Nanobody swaps against a Nocardia Aha1-like protein

This site poses a problem of mixed chemistry: methionines and aromatic rings lie among loops and helices rich in acidic residues, so a binder has to cover greasy surface without stranding charges away from water. The target is an Activator of Hsp90 ATPase homologue 1/2-like C-terminal domain-containing protein from Nocardia, and the binder is a nanobody. Every structure and every effect on binding here is computed, not measured.

Target: MATTRIGTHINAPRSTVYRLLLDGDAVGAWMVPDGMTSEVHRFEPVEGGSFSITITYDASTDAGDTDLQHDAYFGTFRSLVPDEQVVEVLEFVTVRPEMTGAQSVTFTLTDVDGGTLLDVLHEGVPPGLGLADNEGTWQIALTKLASLAERGTID

Starting nanobody: QVQLQESGGGLVQAGGSLRLSCAASGTTSRIRISGWYRQAPGKERELVAGIASYGYKRYADSVKGRFTISRDNAKNTVYLQMNSLKPEDTAVYYCAVGAFGFGFFPGPYDYWGQGTQVTVSS

Numbering runs sequentially along each chain, not by an antibody scheme. Swaps are always in the nanobody, and each design is compared with the template, meaning the best design so far.

1. Thr27→Ile in CDR1 is predicted to be tolerated. Threonine only grazes the target's Asp62, and isoleucine grazes Thr61 as well, while the binder's Tyr109 loses its hydrogen bond to target Asp133. This position seems too peripheral for extra hydrophobic surface to pay off. The template stays.

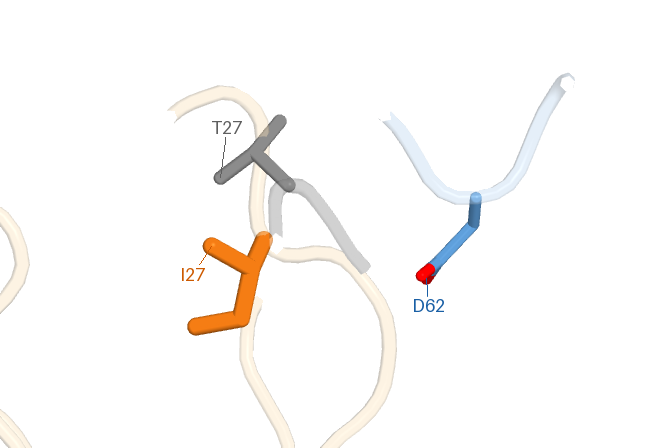
Thr27→Ile near Asp62, with the old side chain in gray, the new one in orange and target residues in blue. These views use one predicted model apiece and draw its polar contacts as dashes; the text counts only contacts that most of the models share.

2. Phe100→Tyr in CDR3 is computed to be neutral. Phenylalanine rests against target Arg96, whereas tyrosine just brushes it and His70. The binder's Arg32 loses its salt bridge to target Asp71, but its Tyr54 gains a hydrogen bond to the backbone of Thr137. Such gains and losses may cancel, and the swap is not kept.

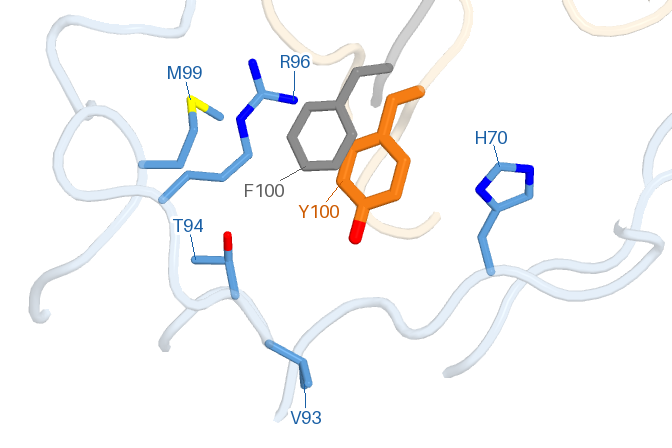
Phe100→Tyr with target His70, Thr94, Arg96 and Met99.

3. Ile33→Phe in CDR1, combined with Phe100→Ile, Phe104→Ile and Gly107→Asp in CDR3, is predicted to be severely damaging. No reliable complex emerges. In the template, Phe104 lies between the target's Met31–Pro33 loop and helix residues Thr137, Ile140, Ala141 and Lys144. Isoleucine may fill that space poorly, though any of the four swaps could be responsible.

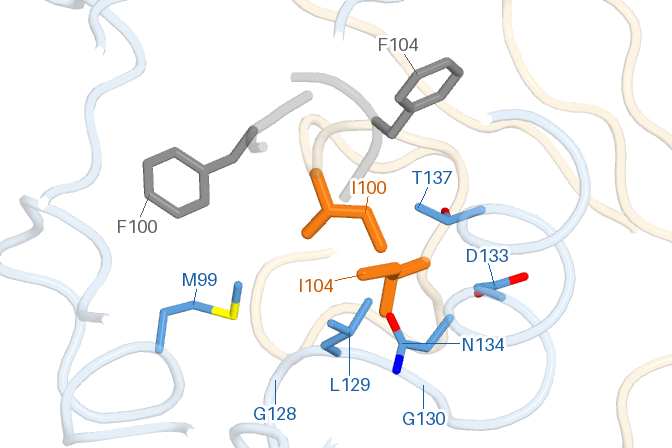
Phe104→Ile and Phe100→Ile laid onto the template's pose, with target Met99, Leu129, Asp133 and Thr137.

4. Pro106→Trp in CDR3 is computed to be strongly unfavorable. Proline sits against target Leu129, but tryptophan hardly reaches it or Gly128. The binder's Phe102 also leaves Thr94 and Met99, and its Gly103 loses a backbone hydrogen bond to Asp71. The bulky indole probably displaces the loop.

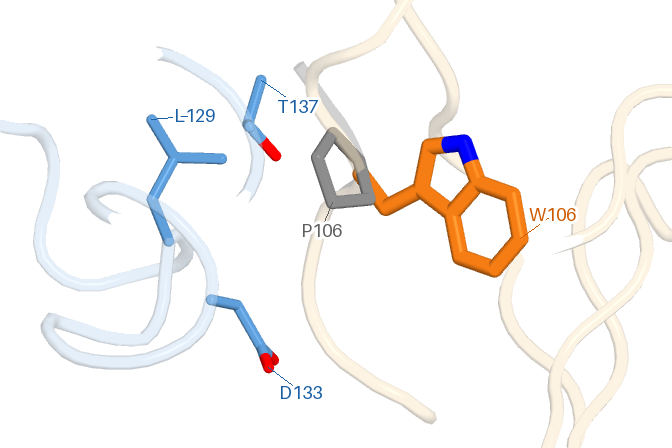
Pro106→Trp with target Leu129, Asp133 and Thr137.

5. With Pro108→Phe, also in CDR3, the change is predicted to be very damaging. Proline nestles against target Glu98, Met99 and Gly128, and its replacement yields no dependable binding pose. The compact ring may both fit this spot and hold the loop in shape.

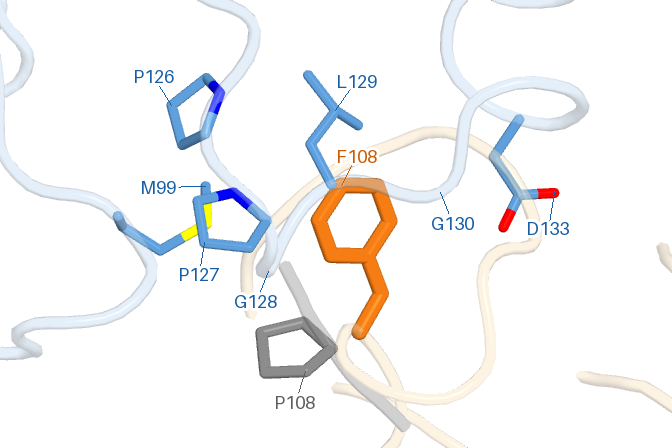
Pro108→Phe laid onto the template's pose, with target Met99, Pro127, Gly128 and Leu129.

6. Ser29→Tyr in CDR1 is predicted to be advantageous. Serine has no lasting contact, while tyrosine lies against target Tyr57, Ala59, Ser60 and Asp65 and hydrogen-bonds to Asp65. A ring tipped with a hydroxyl plausibly suits this partly polar edge. Meanwhile, the binder's Phe100 moves from Arg96 to Gln69. This design becomes the template.

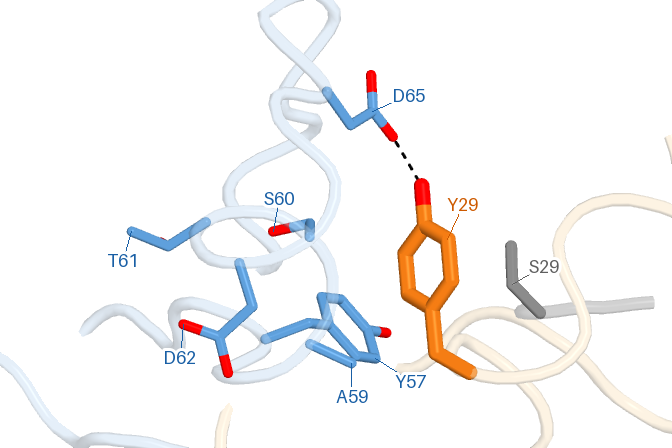
Ser29→Tyr with target Tyr57, Ala59, Ser60 and Asp65.

7. Phe100→Tyr, now alongside Tyr29, is computed to be strongly unfavorable. The ring gives up its packing on target Gln69 and only skims Leu68 and Arg96, and the binder's Tyr54 leaves Thr137. Since the same swap is neutral in design 2, its effect appears to depend on how the surrounding loops sit.

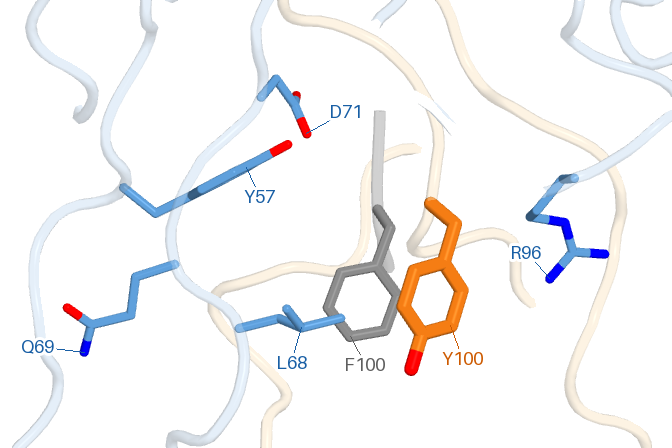
Phe100→Tyr with target Leu68, Gln69 and Arg96.

8. Phe100→His is computed to be unfavorable, though less so than tyrosine on this template. Histidine trades target Gln69 for Arg96, and the binder's Tyr109 loses its hydrogen bond to Asp133. The smaller, more polar ring may make weaker packing contacts. Phenylalanine stays for now.

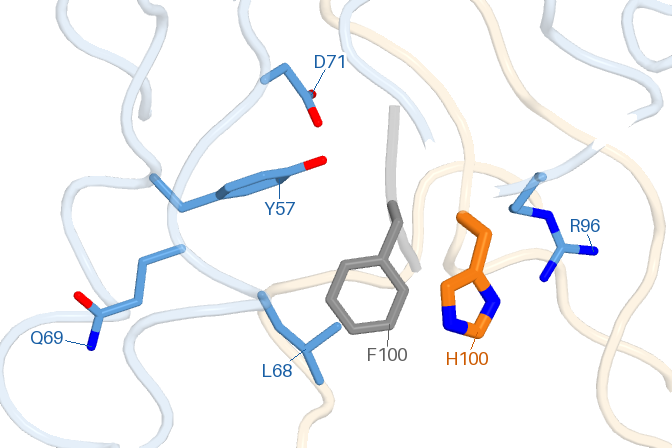
Phe100→His with target Gln69, Asp71 and Arg96.

9. Gly103→Asp in CDR3 is predicted to be severely damaging. Glycine lightly touches the target's strand residues Ile55, Asp71, Ala72 and Tyr73, and with aspartate the complex cannot be placed reliably. Crowding, repulsion from nearby acids or loss of glycine's backbone freedom could each explain it.

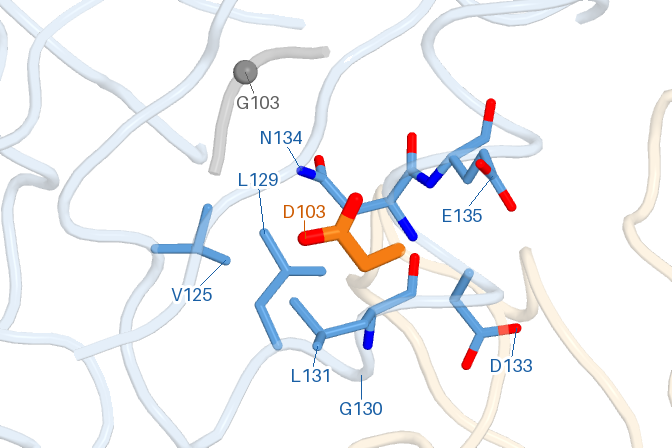
Gly103→Asp laid onto the template's pose, with target Leu129, Asp133, Asn134 and Glu135.

10. Tyr29→Ser in CDR1, together with Phe100→Tyr, Phe102→Met and Pro106→Phe in CDR3, is computed to be strongly favorable. The restored serine loses the ring's packing but keeps the hydrogen bond to target Asp65. Tyr100 now settles against Thr94, Arg96 and Met99. Position 102 leaves Thr94 and Met99, its flexible methionine lying along Asp71, Ala72 and Tyr73 while retaining Phe92. Position 106 exchanges Leu129 for Asp133 and keeps Thr137. Tyr100 may benefit from the surface that residue 102 vacates, but no swap can be credited alone. All four carry forward in the new template.

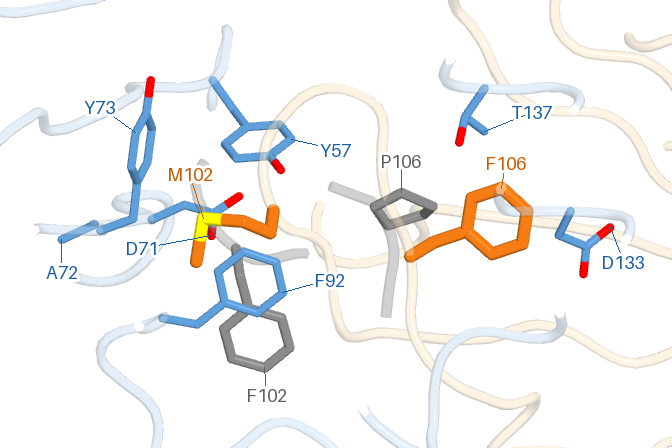
Phe102→Met and Pro106→Phe with target Asp71, Tyr73, Phe92, Asp133 and Thr137.

11. Ser29→Gln and Arg30→Lys in CDR1, Gly55→Asp in CDR2 and Phe105→Pro in CDR3 are together predicted to be very damaging. No credible pose remains. The template's Ser29 and Arg30 both bond to target Asp65, and its Phe105 fits among Met31, Leu129, Asn134, Thr137 and Trp138. Losing that ring is a plausible cause, though these swaps cannot be separated.

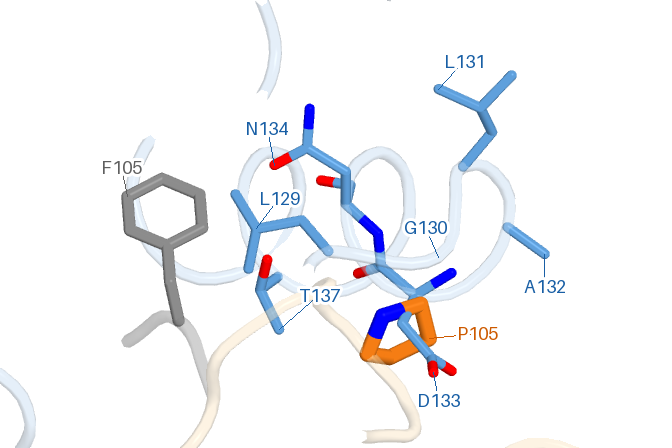
Phe105→Pro laid onto the template's pose, with target Leu129, Asp133, Asn134 and Thr137.

12. On its own, Phe105→Leu is computed to be strongly unfavorable. Leucine is still hydrophobic, yet the prediction no longer settles on a complex. The pocket around target Met31, Leu129 and Trp138 seems to need the size or flat face of an aromatic ring, which also fits the result with proline.

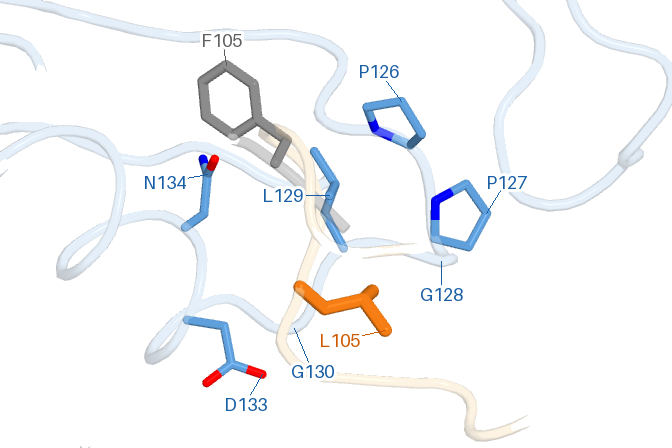
Phe105→Leu laid onto the template's pose, with target Gly128, Leu129, Asp133 and Asn134.

13. Tyr54→Lys in CDR2 is predicted to be severely damaging. Tyrosine covers target Pro33 and Ile140, and lysine gives no trustworthy pose. A flexible, charged side chain is probably a poor cover for this nonpolar patch, despite the target's many acids.

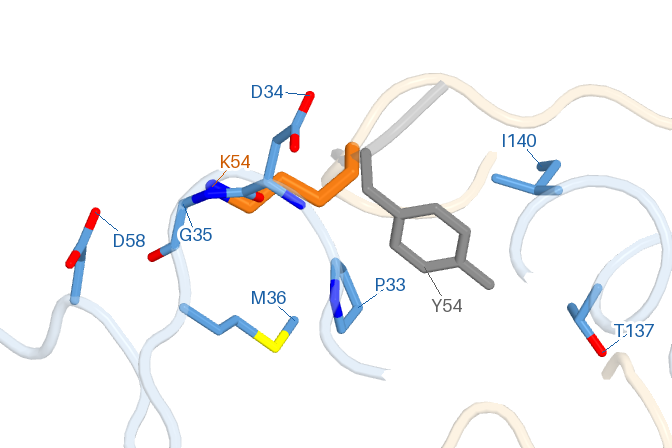
Tyr54→Lys laid onto the template's pose, with target Pro33, Asp34 and Ile140.

14. The combination of Tyr54→Asp and Gly55→Met in CDR2 with Phe104→Leu and Gly107→Lys in CDR3 is computed to be highly unfavorable. The binding mode becomes uncertain. Both rings that contact target Pro33 and Ile140 are gone, which may matter more than changing two glycines with little or no contact, but the blame cannot be divided.

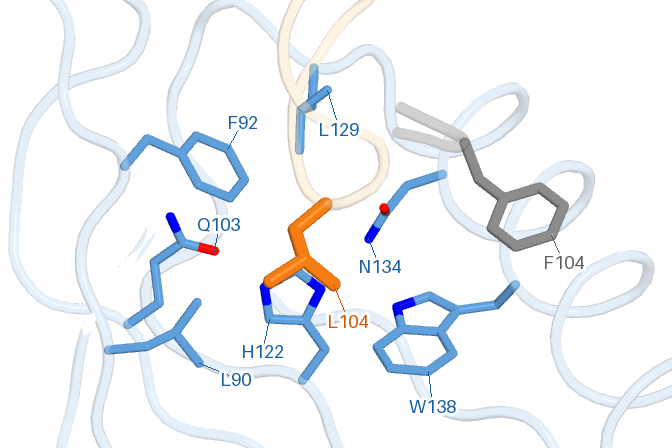
Phe104→Leu laid onto the template's pose, with target Phe92, Leu129, Asn134 and Trp138.

15. Asp110→Trp in CDR3 is predicted to be very damaging. Aspartate forms a salt bridge with target Arg96, and tryptophan leaves no convincing complex. The lost charge pair is a likely reason, although the large ring could also disturb the base of the loop.

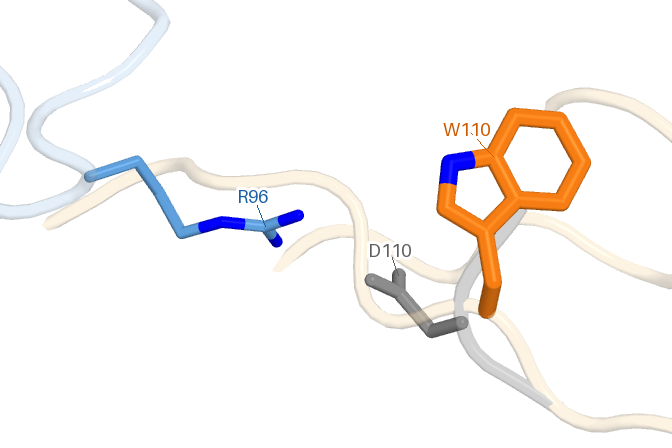
Asp110→Trp laid onto the template's pose, with target Arg96.

16. Ser29→Ala, Arg30→Ile and Arg32→Tyr in CDR1, plus Phe104→Pro in CDR3, are computed to be strongly unfavorable. The pose is again unresolved. The swaps remove the side chains that bond to target Asp65, the arginine that contacts Tyr57 and Gln69, and the ring between loop and helix. Any of these losses might suffice.

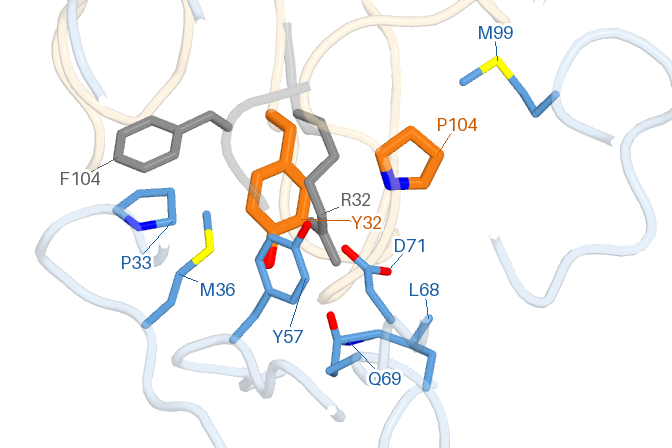
Phe104→Pro and Arg32→Tyr laid onto the template's pose, with target Pro33, Tyr57, Gln69 and Asp71.

Design 10 is the best overall, with a confidently modelled interface and predicted binding far better than the start. Because position 29 returns to serine, it differs from the start only by Phe100→Tyr, Phe102→Met and Pro106→Phe.

Final nanobody: QVQLQESGGGLVQAGGSLRLSCAASGTTSRIRISGWYRQAPGKERELVAGIASYGYKRYADSVKGRFTISRDNAKNTVYLQMNSLKPEDTAVYYCAVGAYGMGFFFGPYDYWGQGTQVTVSS

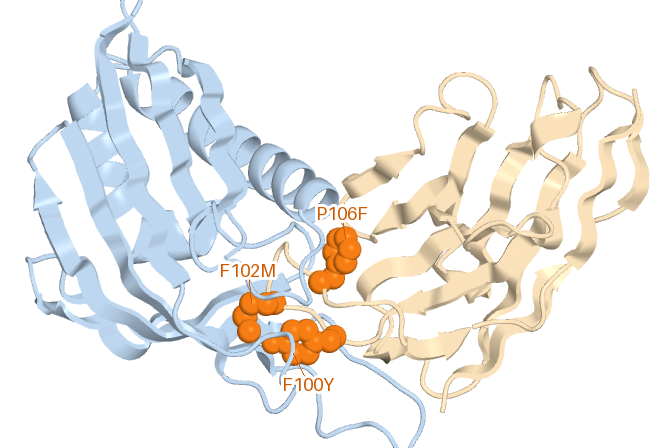
The final complex, with the target in pale blue, the binder in pale orange and side chains that differ from the start as orange spheres.

For this target, the predictions favor an aromatic core held by polar contacts at its rim. Single swaps support keeping the binder's Phe105 in the Met31/Leu129/Trp138 pocket, Tyr54 over Pro33 and Ile140, a small Gly103, a compact Pro108, and an acidic Asp110 opposite Arg96. Phe104 also looks central, although it is only ever changed alongside other residues. Tyr100, Met102 and Phe106 are favored as a set, with serine at 29.

At the rim of the final model, the binder's Ser29 and Arg30 engage target Asp65, and its Tyr56 and Arg58 engage Asp133, so hydroxyls and arginines appear to suit these acids. The predictions argue against shrinking the core rings, putting charge at 54 or 103, and placing tryptophan at 106 or 110 or phenylalanine at 108. They also warn against judging position 100 apart from its neighbors.